The target is a bacterial heme NO-binding domain-containing protein. The site of interest is a largely hydrophobic surface formed by several helices and bordered by loops and short strands.

Target sequence: MSAVQGIILDELEKYVGRELGEPGLSRMRGLTGRGEGGYRFDSSYPDEEVHLIVRGVAEATGKAPEAILEAFAEAMVPGLLGVYGFLVNPRWSFLDLIVNTEGVIHKGVRVTSTSAKPPAIQAERVGPEAVTIFYRSRRKLCSVAKGIVRGAAAHYRVAVTITEDSCMLRGDSECVITVNAQD

The starting design is a 66-residue helical minibinder: SEREALKAFKAEAFTDPEFRREHEKGDEEGVRQIERFMKEFGVNVSVETFLKFLVDEFAELLYSLQ

Folding the sequences together gives this model.
Amino acid sequence: MSAVQGIILDELEKYVGRELGEPGLSRMRGLTGRGEGGYRFDSSYPDEEVHLIVRGVAEATGKAPEAILEAFAEAMVPGLLGVYGFLVNPRWSFLDLIVNTEGVIHKGVRVTSTSAKPPAIQAERVGPEAVTIFYRSRRKLCSVAKGIVRGAAAHYRVAVTITEDSCMLRGDSECVITVNAQD
Amino acid sequence: SEREALKAFKAEAFTDPEFRREHEKGDEEGVRQIERFMKEFGVNVSVETFLKFLVDEFAELLYSLQ
């Protein structure tokens, strides 16, 4: 029903390899039914593959799925920047990047013509060193949002404090995440 | 189709370390190398068209996370 782009699963496979080594990769391939690795960037795959893999890693490590998703999302950021970094204005600060993410989504011409879904992520500057992110999705991926923030902060070498004023994983209607950057 | 050719090129190009390095540079030499890779792959469109295609794919990626 829902699908994810191959780049997400490719990054997840790399994460599994780093966390669990070849035995973990073998287990992942057994769970998904895909023999050799290699997800195509131009293909979409069922969301269930992400869920199966995350559950498998949780079982193997004893960690909560939310913690795994946050760590994976953080680890994914360098890969995303390698492909899509040309979209980042070199004059942007870390907080400018967060605030401008919605604007980049709106520039996608085909998204507006093939899917009429409103963006689930909005961000606003709430102080000179703070941005608040509003995230709402049926997938309830607040942990992924936090991981991406941490990965972006690492890229900019900025220390951050992240607080959650509300969280869909706790039953709230949306995730409200405040990011405080420190010099 | 042009879109499918660009998808195939993207999938192959980003597996090549040389292409990734030149793409990340984003300077005039990087643009020339992207053009070279596109010609070698058989894609006859501008770098601008390819970059616009990447913008569309990025937007789809973000929607897929919603």

Nothing here is measured in the lab: structures are computed, and each effect is judged by how a structure prediction model rates the interface. Each variant is compared with the parent, the best design up to that point.

## Phe14Lys

Phe14Lys, in the binder's first helix, is predicted to weaken binding. Neither the starting design nor the variant docks convincingly, so contacts cannot explain the difference. Phe14 stays.

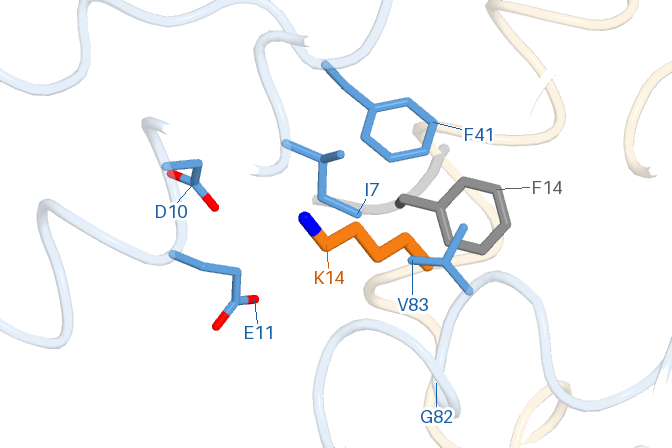
Phe14Lys near target Phe41, Gly82 and Val83, with the old side chain gray, the new one orange and target residues blue. Here and below, any dashes link polar atoms that lie close in one sampled model; the text counts only contacts that most of the models share.

## Leu51Lys

With Leu51Lys, in the fourth helix, predicted affinity rises. The model now finds a credible pose, in which Lys51 lies against target Phe86. Lysine may suit the edge of an interface, where its hydrocarbon stem can cover a ring while its charge stays in water. This variant becomes the parent.

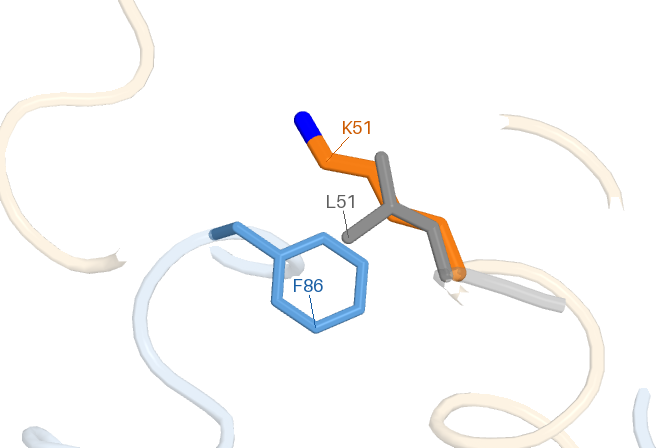
Leu51Lys beside target Phe86.

## Arg3Trp

Arg3Trp leaves predicted binding essentially unchanged. Arg3, in the first helix, has no consistent partner, and the tryptophan only grazes target Arg110, probably burying too little surface to matter. The parent keeps Arg3.

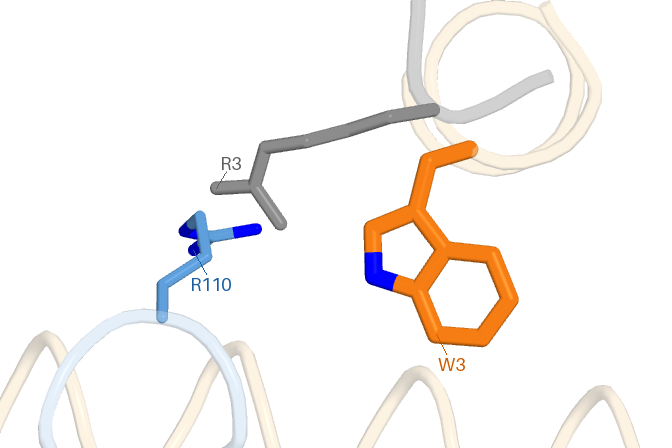
Arg3Trp beside target Arg110.

## Gln66Leu

Gln66Leu, at the binder's C-terminus, is predicted to strengthen binding. The glutamine rests on target Ala120 and hydrogen-bonds to its backbone. Leucine instead settles among target Pro119, Val144 and Ala145, keeping a backbone hydrogen bond to target Ser137 and adding one to Tyr135. Burial in this nonpolar pocket likely anchors the chain end. Binder Asp56 also gains a salt bridge to target Lys107, and Leu66 is carried forward.

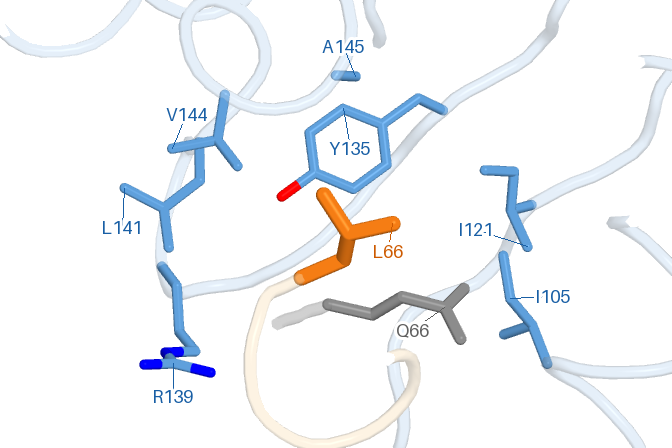
Gln66Leu among target Ile121, Tyr135, Val144 and Ala145.

## Tyr63Asn, Ser64Met and Leu65Asp

Together, Tyr63Asn, Ser64Met and Leu65Asp are disfavored by the calculation. At the end of the fourth helix, Tyr63 spreads across target Gly108, Val109, Thr112, Pro118 and Pro119, whereas asparagine only brushes the prolines and Ala120. Met64 reaches target Val4 but loses serine's backbone hydrogen bond to target Arg139. Asp65 trades leucine's packing on target Ile8 and Met76 for a salt bridge to Arg138, and the pose shifts. Lost hydrophobic packing is a plausible cause, though the effects cannot be separated. None is kept.

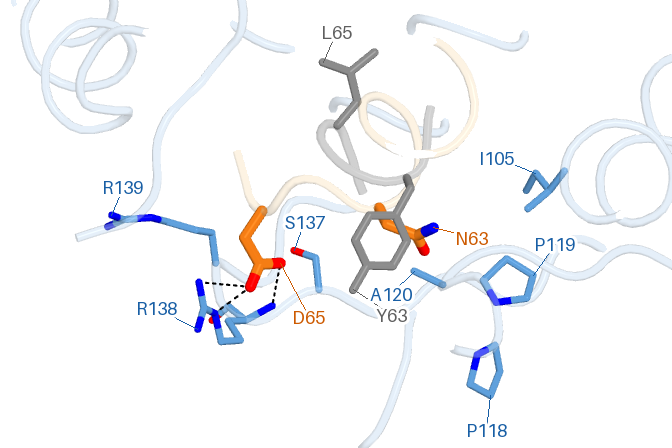
Tyr63Asn and Leu65Asp near target Pro118, Pro119 and Arg138.

## Leu54Tyr

Predicted affinity falls with Leu54Tyr. Leucine, in the fourth helix, packs against target Tyr84 and Phe86. Tyrosine also reaches target Val83 and Leu87, but binder Val55 loses contact with Phe86. The ring may crowd a spot that leucine already fits, and Leu54 stays.

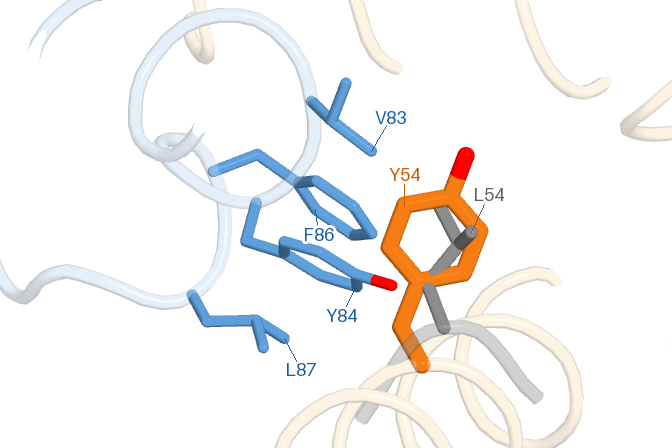
Leu54Tyr against target Val83, Tyr84, Phe86 and Leu87.

## Leu65Asp

On its own, Leu65Asp is predicted to impair binding severely. The packing on target Ile8 and Met76 goes, and no reliable pose remains. A carboxylate is presumably costly on this nonpolar surface; the earlier triple mutant may have softened that cost by shifting to pair it with target Arg138. Leu65 is retained.

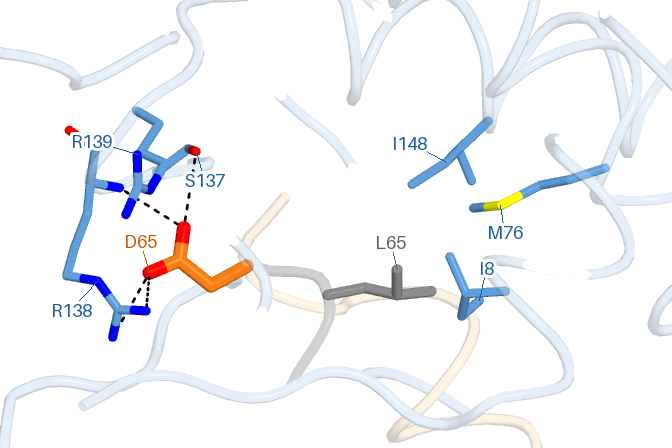
Leu65Asp near target Ile8, Met76 and Arg138.

## Glu60Tyr and Leu65Ile

Combining Glu60Tyr with Leu65Ile makes little difference to predicted affinity. In the fourth helix, Tyr60 keeps glutamate's contact with target Thr112 and exchanges Val111 for Gln5. Ile65 stays on target Ile8 and swaps Met76 for Val144. Both look like even trades, although opposing effects could cancel. The parent stands.

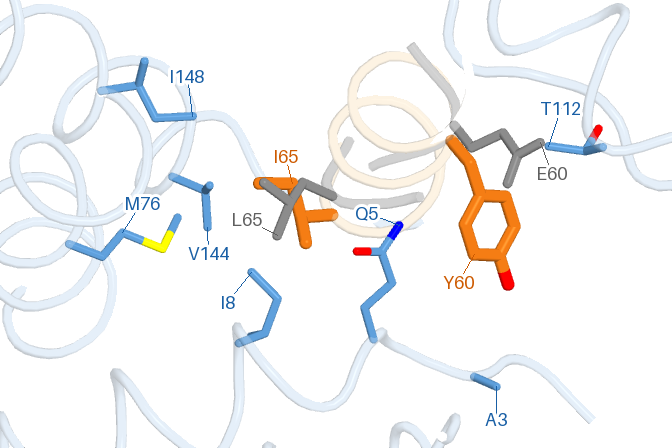
Leu65Ile and Glu60Tyr near target Gln5, Ile8, Thr112 and Val144.

## Glu57Pro and Leu66Gln

A variant carrying Glu57Pro and Leu66Gln is far less likely to bind, by the model, which can no longer place it with confidence. Proline gives up Glu57's hydrogen bond to target Tyr84 and probably distorts the fourth helix, while glutamine undoes the earlier gain in the terminal pocket. Either could contribute, and both are dropped.

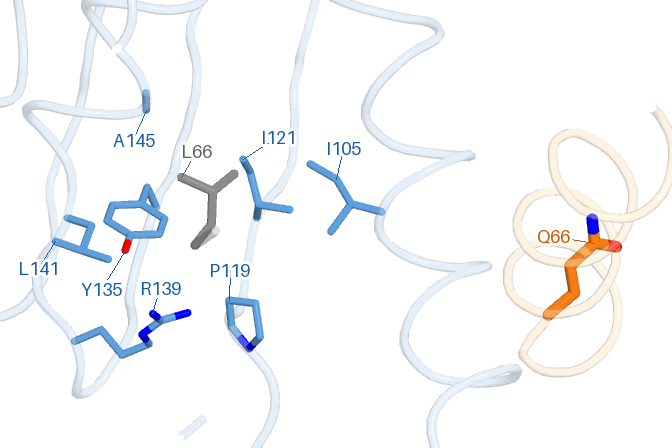
Leu66Gln near target Pro119, Tyr135 and Ala145, with the variant laid onto the parent's pose.

## Glu24Asp and Leu66Ala

Pairing Glu24Asp with Leu66Ala lowers predicted affinity. In the second helix, the shorter Asp24 hardly reaches target Gly82, which glutamate packs against. Ala66 keeps the backbone hydrogen bonds to target Tyr135 and Ser137 and still touches Pro119, but loses Val144 and Ala145. An underfilled pocket is a likely explanation, though Asp24 may share the cost. Neither is adopted.

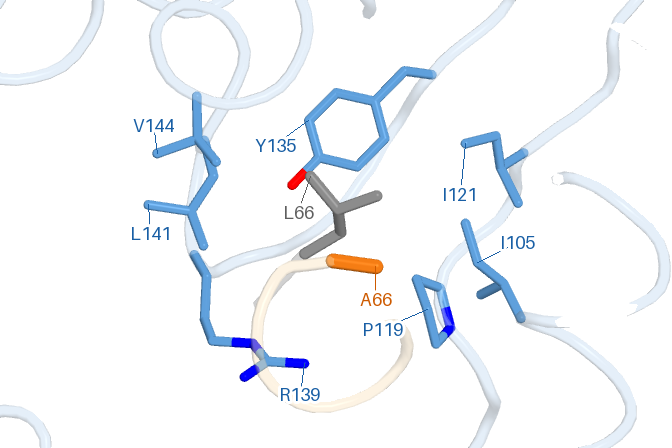
Leu66Ala near target Pro119, Tyr135 and Val144.

## Leu54Ile

Leu54Ile is predicted to weaken binding. Isoleucine keeps target Tyr84 and Phe86 and adds Leu87, yet binder Val55 comes off Phe86 and binder Glu60 off target Thr112. As with tyrosine, a different shape here seems to disturb how the helix sits. Leucine remains.

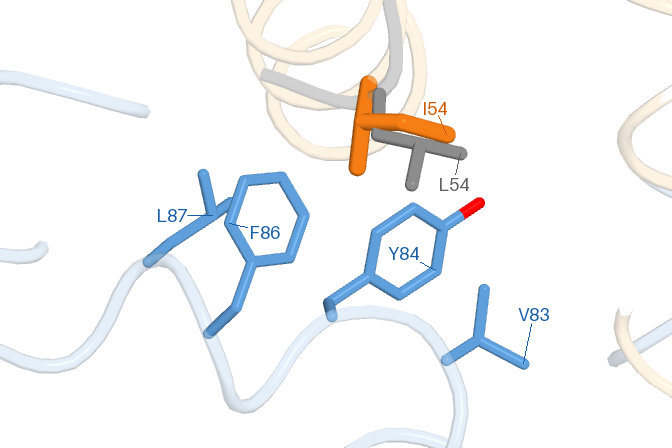
Leu54Ile against target Tyr84, Phe86 and Leu87.

## Lys7Arg, Val55Ala and Leu65Ile

The combination of Lys7Arg, Val55Ala and Leu65Ile is favored by the calculation. In the first helix, Lys7 only skims target Asp42, and arginine finds no stable partner. Val55 touches target Phe86, Leu87 and Lys107, alanine just Leu87. Ile65 again lies on target Ile8 and Val144. Elsewhere, binder Lys10 gains packing on target Tyr84, and binder Ile34 and Val47 on Phe86, while the Asp56 salt bridge is lost. A smaller residue at 55 may let the helices reseat, but no mutation can be credited alone. All three pass into the new parent.

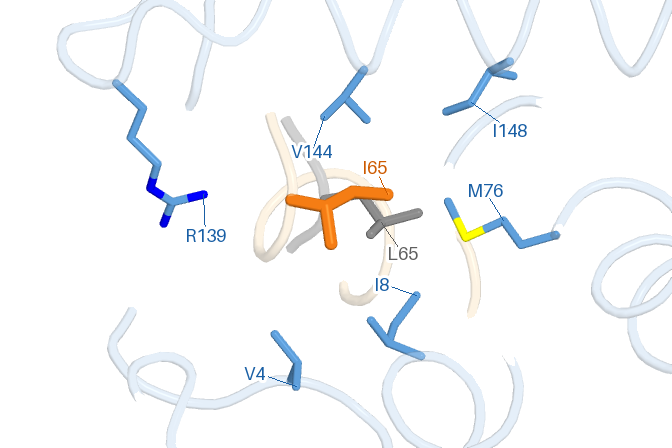
Leu65Ile near target Ile8, Met76 and Val144.

## Leu54Met, Glu57Lys and Leu66Ala

With Leu54Met, Glu57Lys and Leu66Ala, predicted affinity falls sharply and the pose becomes uncertain. In the parent, Leu54 and Glu57 both pack on target Tyr84, and Leu66 fills the pocket of target Pro119, Ile121, Val144 and Ala145. Disturbing both regions while reversing a charge is probably too much. The variant is set aside.

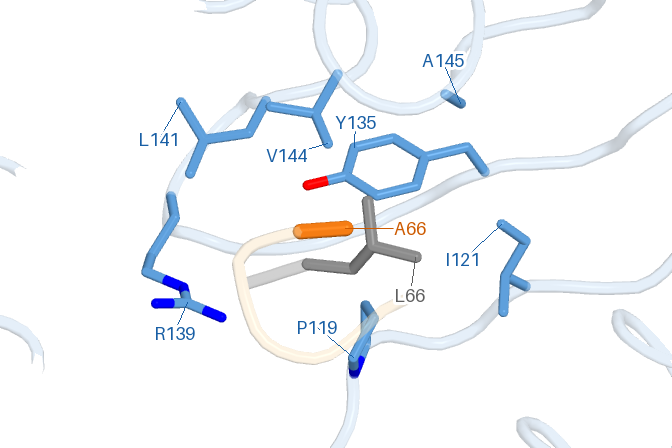
Leu66Ala near target Pro119, Ile121, Val144 and Ala145.

## Val47Pro, Leu54Arg and Ala59Arg

Val47Pro, Leu54Arg and Ala59Arg, all in the fourth helix, are together predicted to impair binding greatly. Pro47 loses valine's contact with target Phe86. Arg54 keeps Phe86 and hydrogen-bonds to the target Val83 backbone, but gives up Tyr84 and Leu87. Where Ala59 sits lightly on the target, arginine packs on Ile105 and Gly108 and hydrogen-bonds to Gly108 and Thr112. The new bonds may not repay placing charges against a mostly nonpolar surface. The parent is unchanged.

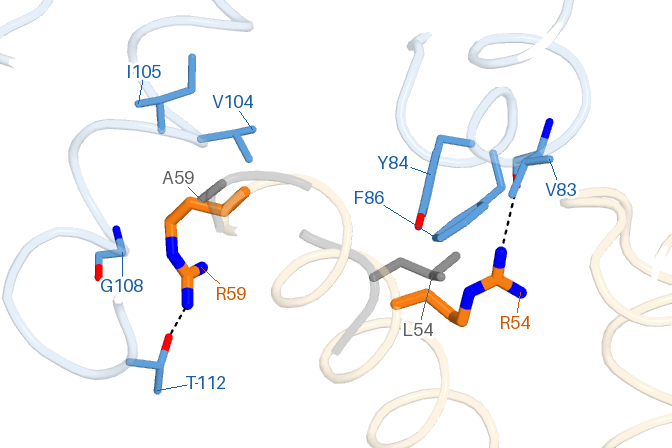
Ala59Arg and Leu54Arg near target Val83, Phe86, Gly108 and Thr112.

## Asp27Ser and Phe50Tyr

Asp27Ser with Phe50Tyr is about neutral in the calculation. Binder position 27, in a loop, makes no lasting target contact either way, and Tyr50 in the fourth helix packs on target Phe86 as phenylalanine does. The hydroxyl appears tolerated, but neither mutation is kept.

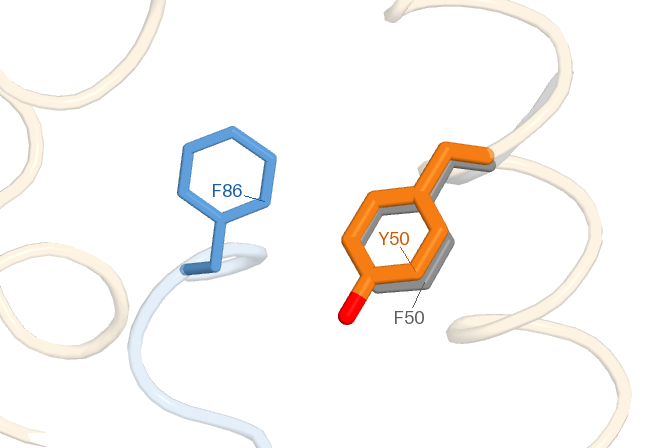
Phe50Tyr beside target Phe86.

## Leu66Glu

Leu66Glu causes a large drop in predicted affinity. Glutamate leaves the pocket to rest on target Ala120, losing leucine's packing and the backbone hydrogen bonds to target Tyr135 and Ser137. This isolated change suggests that the terminal anchor needs a hydrophobic side chain. Leu66 stays.

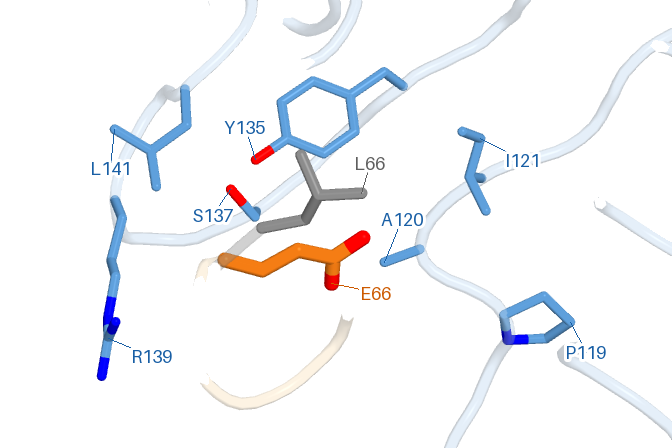
Leu66Glu near target Pro119, Ala120, Tyr135 and Ser137.

## Glu22Ala and Glu40Ala

Glu22Ala and Glu40Ala, in the second and third helices, together make the design more likely to bind, by the model. Neither position touches the target consistently, before or after, so direct contacts do not explain the gain. Elsewhere, binder Arg7 now meets target Asp42 and binder Asp56 regains its salt bridge to target Lys107, while some packing on target Phe41, Tyr84 and Phe86 is lost. Reduced negative charge or steadier helices might be responsible. Both are kept.

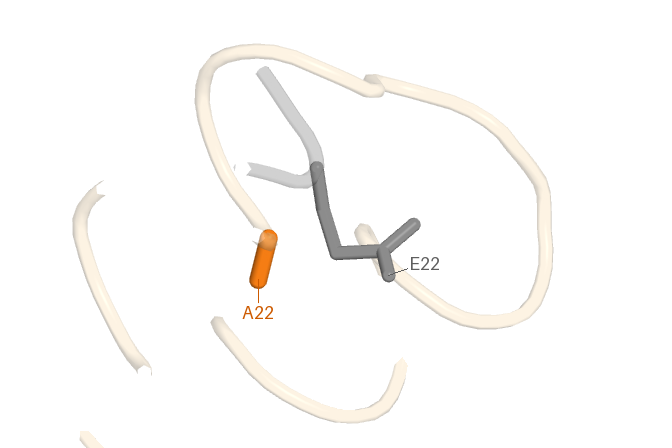
Glu22Ala, with no target residue close enough to be drawn.

## What the target wants

That last variant is the best overall, with a confidently modelled interface and far better predicted binding than the start. It carries Lys7Arg, Glu22Ala, Glu40Ala, Leu51Lys, Val55Ala, Leu65Ile and Gln66Leu.

Final sequence: SEREALRAFKAEAFTDPEFRRAHEKGDEEGVRQIERFMKAFGVNVSVETFKKFLADEFAELLYSIL

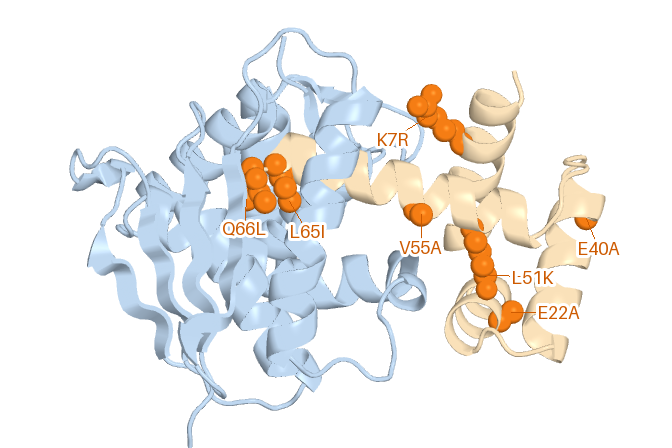
The final complex, with the target pale blue, the binder pale orange and side chains that differ from the start as orange spheres.

The predictions favor an interface carried by the binder's fourth helix and C-terminus. They prefer leucine at 66, buried against target Ile105, Val144 and Ala145 with its backbone bonded to Tyr135 and Ser137, and leucine or isoleucine at 65, against target Ile8. Binder Phe58, Leu61, Leu62 and Tyr63 supply broad hydrophobic packing in the model, though none is tested alone.

Around target Tyr84 and Phe86, the calculation favors leucine at binder position 54 and lysine at 51, and accepts alanine at 55. Modelled polar links include binder Asp56 to target Lys107 and binder Lys10 and Glu57 to target Tyr84.

The predictions argue against acidic residues at 65 or 66, glutamine at 66, and tyrosine or isoleucine at 54, even where these add contacts. Alanine at 66, prolines in the fourth helix and arginines at 54 and 59 also look best avoided, although that evidence comes only from combined mutations.